# Mutating a nanobody against the bacterial HPr protein

Target, the bacterial PTS HPr component (phosphorylation site): MTTEKILLASVNDVKDFVSAVTTANCDIDIAADRYVIDAKSIMGIFSLDLSKPLELRINSSDANEVDAVRQKISKFIIKD

Starting nanobody: EVQLVESGGGLVQAGGSLRLSCVASGIITDDNVLAWYRQPPGNERDWVATIWQDETSYADSVKGRFTVSRDNAKNTLYLQMNSLEPEDTATYYCWDANRRIWGQGTLVTVSS

Predicted complex (target, then binder):
């Protein structure tokens, strides 16, 4: 399981994000506070507090698959 | 500047019903992502329900008892709360994700 820190700053960001992750074959989750939801569920994401950074969880042991997901959502990743 | 104003809260017996309203001072369309949250006394704010277009989603704790809806002509979001339990006691807030604004809240108290 690989984690990334993301920010979905607008409703349009959420729409673009879900479109990107839906093409992935692996399970992808988002953790926010005490909630864990399916990252491919647009209604699940809309139910989170989007004013805060979110934890993306890529549930794959295949590095190529993880990298493919990471590239698709790279514009949402927060770099510390 | 758009404001959200909740109303309809109050004291109700367990098993009872309440309908909350959230009136926006601006236009609401189907593309608005609108939600209800609640904050129990001394606890964190919890998600309750979300509506976008014709899609709705609910927290497990309220499924089958609460219904979110909206009337775009009135710029109003509703929460119908049935079969209320003491654990539903909280301040209820509406949220507009497009504008990133919260209402000020309406208190719901459910007595046993």
């Amino acid at each position: 399981m690989t984690t990334e820190k993301i920010l979905l700053a607008s409703v349009n960001d959420v729409k673009d994000f879900v479109s990107a992750v839906t093409t992935a074959n692996c399970d992808i989750d988002i953790a926010a506070d005490r909630y864990v939801i399916d990252a491919k569920s647009i209604m699940g994401i809309f139910s989170l507090d989007l004013s805060k950074p979110l934890e993306l969880r890529i549930n794959s042991s295949d590095a190529n698959e993880v990298d493919a997901v990471r590239q698709k959502i790279s514009k949402f990743i927060i770099k510390d | 500047e758009v404001q959200l104003v909740e109303s309809g809260g109050g004291l109700v017996q367990a098993g009872g019903s309440l309908r909350l309203s959230c009136v926006a001072s601006g236009i609401i369309t189907d593309d608005n992502v609108l939600a209800w949250y609640r904050q129990p006394p001394g606890n964190e704010r919890d998600w309750v329900a979300t509506i976008w277009q014709d899609e709705t989603s609910y927290a497990d704790s309220v499924k089958g008892r609460f219904t979110v809806s909206r009337d775009n002509a009135k710029n109003t979001l509703y929460l119908q709360m049935n079969s209320l339990e003491p654990e539903d006691t909280a301040t209820y807030y509406c949220w507009d994700a497009n504008r990133r604004i919260w209402g000020q809240g309406t208190l719901v108290t459910v007595s046993s």

The site was a largely helical patch of the target, with hydrophobic V11, I42, M43 and F46 alongside polar K15, R34 and S47. The nanobody's CDR2 gathered around target M43, while CDR1 met target V11, K15 and F46, and CDR3 reached the backbone of target A9. In the framework, D46 formed a salt bridge with target R34, Y37 hydrogen-bonded to the backbone of target S47 and L48, and W47 lay against target S47 while making a backbone hydrogen bond to target Y35.

All structures and binding effects here were computed, and none was measured. Residues are numbered sequentially along each chain, without an antibody numbering scheme.

## T50→I

Binder T50, in CDR2, rested against target M43 and F46 and hydrogen-bonded to target S47. With isoleucine there, the predicted interaction suffered, and the starting design was kept.

The mutant could not be placed reliably on the target. Isoleucine keeps threonine's β-branch but is larger and has no hydroxyl, so it probably gave up the hydrogen bond without gaining enough in return.

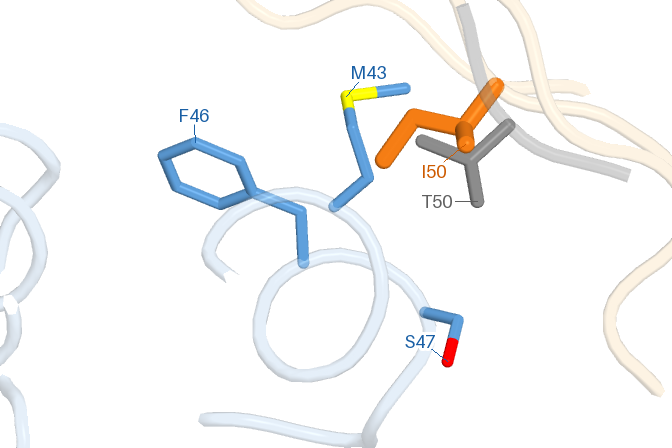
T50→I with target M43, F46 and S47, showing the old side chain in gray, the new one in orange and the target's residues in blue. In every panel, a dashed line is a polar contact in that particular model; a bond that most other predictions lack is treated as absent in the text.

## D31→S

In CDR1, binder D31 formed a salt bridge with target K15. On changing it to serine, predicted affinity worsened sharply.

No dependable pose emerged. Serine is shorter and uncharged, so the simplest inference is that the charge pair helped hold CDR1 on the helix and that a hydroxyl was a poor substitute.

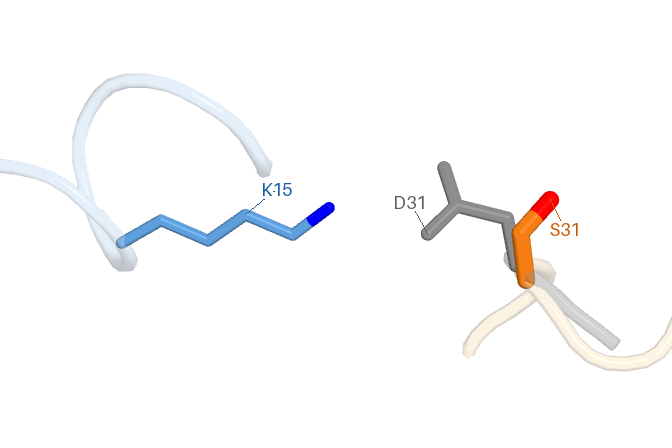
D31→S with target K15.

## S57→L

Binder S57, in CDR2, lay against target M43. The leucine mutant was predicted to bind more avidly than the starting design, and became the best design so far.

L57 touched the same methionine. Its larger, nonpolar surface was presumably a better match for that greasy, flexible side chain than serine's hydroxyl had been.

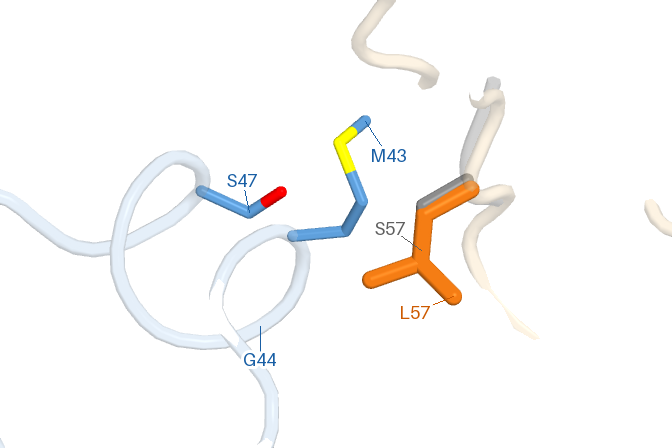
S57→L with target M43, G44 and S47.

## T50→S + R100→Y

In the L57 design, binder T50 contacted target M43 and hydrogen-bonded to target S47, while R100 in CDR3 only grazed target A9. Replacing both hurt modelled binding badly.

The pose was uncertain, and neither mutation was tested alone. Serine keeps a hydroxyl but loses a methyl that could pack, while tyrosine swaps a flexible cation for a rigid ring. Either could have been costly.

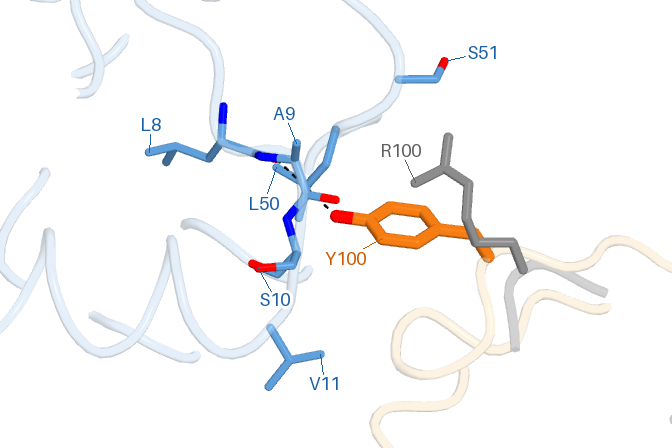
R100→Y with target L8, A9, S10, V11, L50 and S51.

## R100→K

Binder R100, with its marginal contact to target A9, was next changed on its own. With lysine, the nanobody showed a predicted gain in affinity over the best design so far, and K100 was carried forward with L57.

K100 hydrogen-bonded to the backbone of target A9, as arginine had in the starting complex. Lysine keeps the positive charge, and its compact amine may have reached the backbone more easily than the broad guanidinium group.

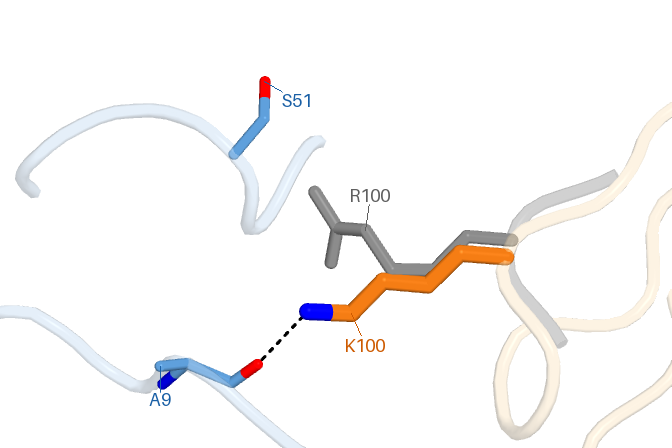
R100→K with target A9 and S51.

## T50→V

Binder T50 still touched target M43 and shared a hydrogen bond with target S47. Valine, nearly the same shape with a methyl in place of the hydroxyl, was expected to weaken binding greatly.

V50 packed against target M43 and F46, but the hydrogen bond was gone and the nanobody shifted. With size almost unchanged, this suggested that the hydroxyl helped set the pose in this background.

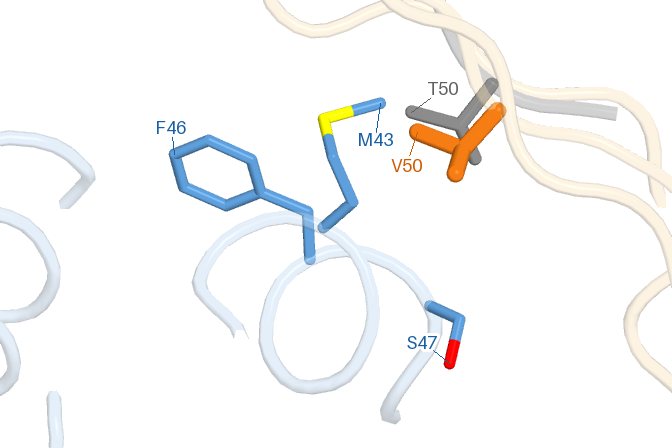
T50→V with target M43, F46 and S47.

## T50→S + L57→M

Binder T50 and L57 both leaned on target M43, with T50 also bonded to target S47. The computed interaction suffered heavily in the double mutant.

There was no trustworthy pose to inspect. Removing threonine's methyl and replacing leucine with a more flexible chain may have loosened the packing around the target methionine. Both mutants containing S50 fared poorly, but each carried a second mutation, so the blame could not be assigned.

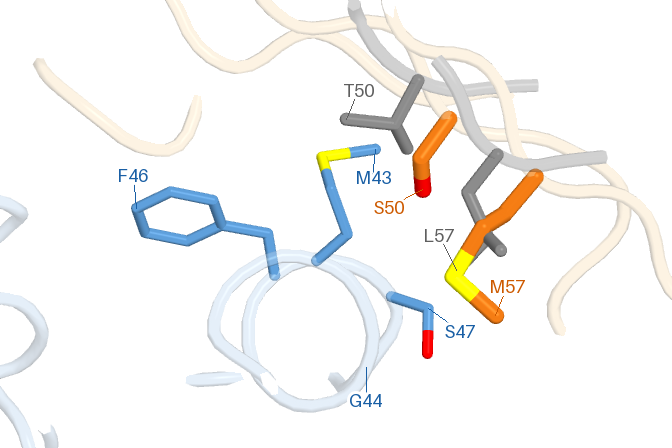
T50→S + L57→M with target M43, G44, F46 and S47.

## D31→L + V33→I

In CDR1, binder D31 paired with target K15, and binder V33 sat against target V11 and F46. With leucine and isoleucine in their places, predicted affinity fell steeply.

The mutant had no well-defined placement. Leucine cannot form a salt bridge, which, as with D31→S, may have been enough to explain the loss. Whether the site had room for isoleucine's extra carbon remained unknown.

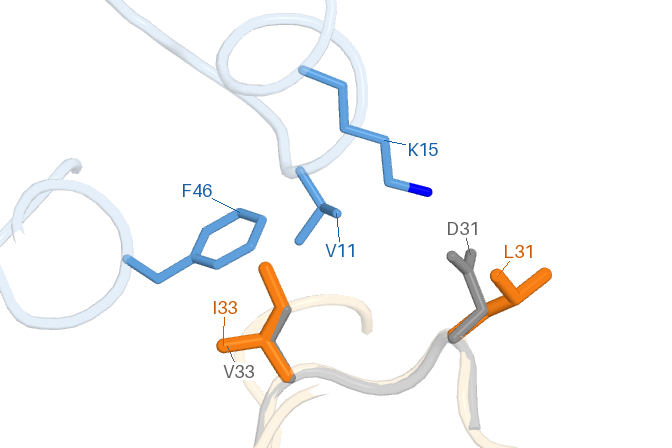
D31→L + V33→I, laid onto the earlier design's pose, with target V11, K15 and F46.

## T56→S

Binder T56, in CDR2, only brushed target M43. The serine mutant was predicted to bind about as well as the best design so far, and was not carried forward.

S56 made the same glancing contact, so the missing methyl had probably contributed little to the interface.

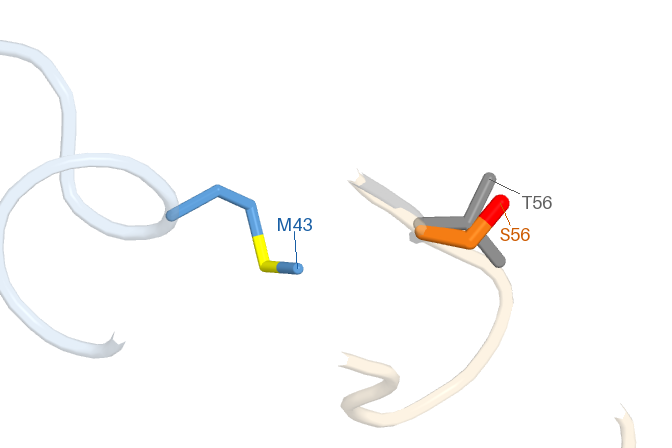
T56→S with target M43.

## T50→Y

Tyrosine replaced binder T50, the residue contacting target M43 and hydrogen-bonding to target S47. This hurt computed binding severely.

The nanobody adopted a different pose, with Y50 against target I42 and F46. Tyrosine carries its hydroxyl at the far end of a large ring, so it probably could neither reproduce threonine's hydrogen bond nor fit the original space.

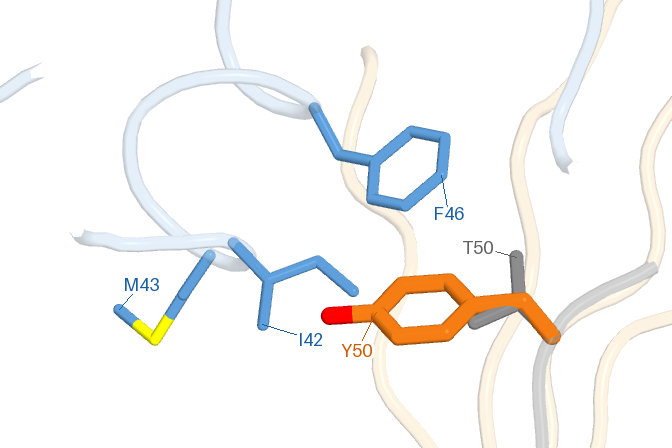
T50→Y with target I42, M43 and F46, the old binder laid onto the new pose.

## I51→E + L57→R

In CDR2, binder I51 scarcely reached target M43, whereas binder L57 packed against it. After both were given charged side chains, the nanobody showed a predicted loss of affinity relative to the best design so far.

E51 remained peripheral, and R57 contacted target M43 and G44. Bringing charge near a hydrophobic patch may have cost more in desolvation than the added contact repaid, though the two mutations were not separated.

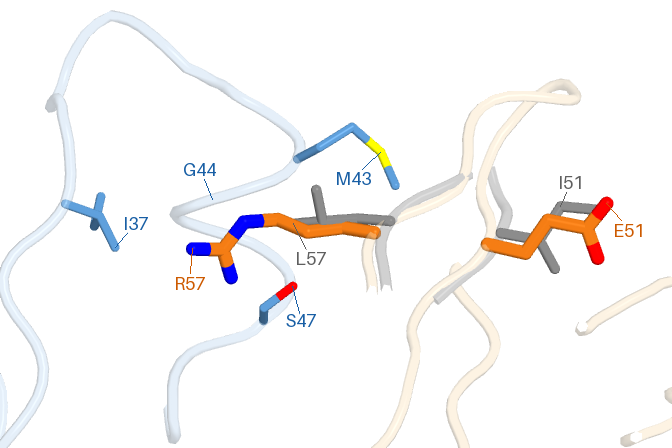
I51→E + L57→R with target I37, M43, G44 and S47.

## N98→Y

Binder N98, in CDR3, rested on target V11. Tyrosine there was expected to weaken binding substantially.

No reliable pose was available to explain why. The ring may simply have been too large for the space beside the target valine.

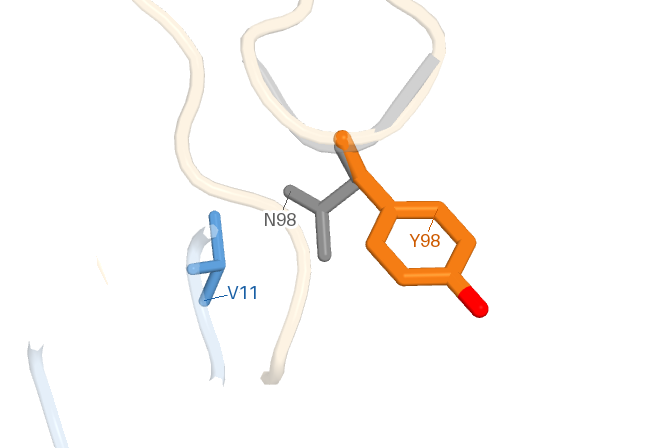
N98→Y, laid onto the earlier design's pose, with target V11.

## T50→A

Binder T50, with its contacts to target M43 and S47, was trimmed to alanine. The predicted interaction suffered greatly.

The mutant's position on the target was unresolved. Alanine removes both the hydroxyl and some packing surface, and presumably nothing else in this design made up for them.

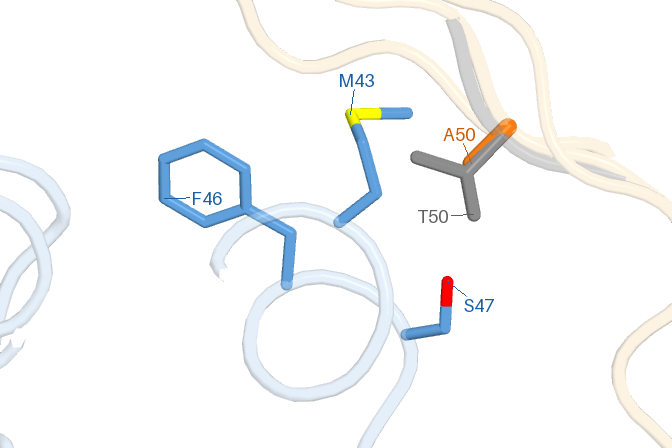
T50→A, laid onto the earlier design's pose, with target M43, F46 and S47.

## L57→V

Binder L57 lay on target M43. With valine in its place, modelled affinity worsened markedly.

The pose was again uncertain, but hydrophobicity alone seemed insufficient here. Valine is shorter and branches next to the backbone, so it may have lacked leucine's reach or crowded its neighbours in CDR2.

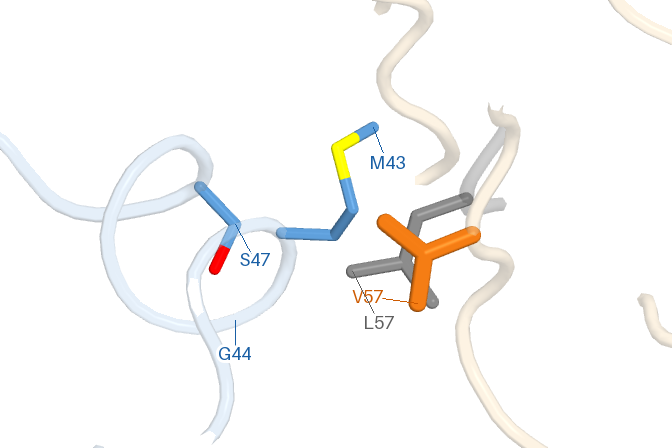
L57→V with target M43, G44 and S47.

## E55→Y + L57→W

Binder E55 and L57, both in CDR2, each contacted target M43. The doubly aromatic mutant was predicted to bind far less avidly than the best design so far.

It could not be positioned with confidence. Two large rings may have overcrowded a methionine already surrounded by binder side chains, although either mutation alone could have been responsible.

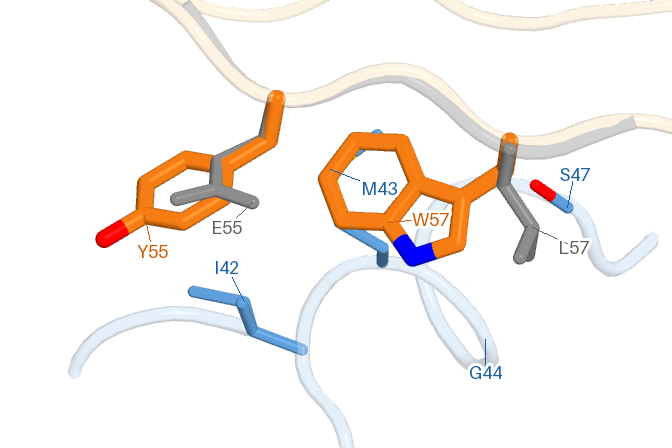
E55→Y + L57→W, laid onto the earlier design's pose, with target I42, M43, G44 and S47.

## V33→L + L57→V

Binder V33 touched target V11 and F46, and binder L57 touched target M43. Lengthening the first and shortening the second hurt predicted binding badly.

No convincing pose was found. Since L57→V had caused a large predicted loss by itself, this showed only that leucine at binder position 33 did not rescue it.

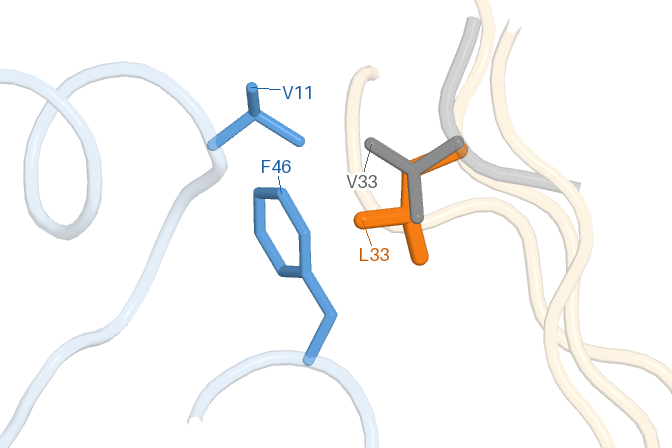
V33→L with target V11 and F46.

## T50→V + A97→M

Binder T50 contacted target M43 and hydrogen-bonded to target S47, while A97 in CDR3 just skimmed target V11. After both mutations, the nanobody showed a predicted gain in affinity over the best design so far, and both were kept.

V50 made only light contact with target M43 and F46, but M97 packed against target V11, F46 and L50. T50→V alone had been strongly unfavorable in the same background, so the rescue can be credited to A97→M. Its long, flexible side chain probably filled a hydrophobic space that alanine could not, outweighing the lost hydrogen bond. M97 was never tested with T50, so whether valine added anything is unknown.

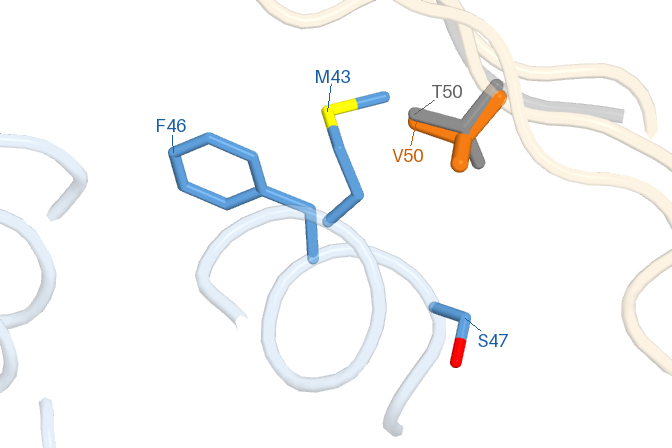
T50→V with target M43, F46 and S47.

## T50→V + S57→L + A97→M + R100→K

The best design overall: EVQLVESGGGLVQAGGSLRLSCVASGIITDDNVLAWYRQPPGNERDWVAVIWQDETLYADSVKGRFTVSRDNAKNTLYLQMNSLEPEDTATYYCWDMNRKIWGQGTLVTVSS

This nanobody was predicted to bind far better than the starting one, with a confidently modelled interface. It retained the salt bridges from binder D31 to target K15 and from binder D46 to target R34, while binder W52 spanned target K15, I42, M43 and F46.

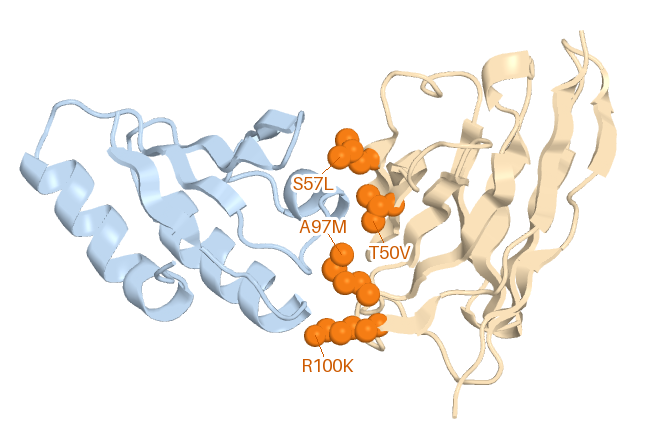
The final complex, with the target in pale blue, the binder in pale orange and the side chains that differ from the start as orange spheres.

## What this target wants from a binder

The predictions favored nonpolar side chains with enough reach to cover the hydrophobic patch: leucine at binder position 57 for target M43, and methionine at binder position 97 for target V11, F46 and L50. Binder V33 and W52 completed that surface, though neither was mutated alone. Around it, they favored aspartate at binder position 31 for target K15 and lysine at binder position 100 for the backbone of target A9.

Binder position 50 depended on context. Threonine, hydrogen-bonded to target S47, beat every single replacement tried, and valine was accepted only alongside M97.

The predictions argued against removing the charge at binder position 31, shortening L57 to valine, or putting tyrosine at binder position 50 or 98. Less certainly, because the mutations came in pairs, they also disfavored adding charges or large rings around target M43.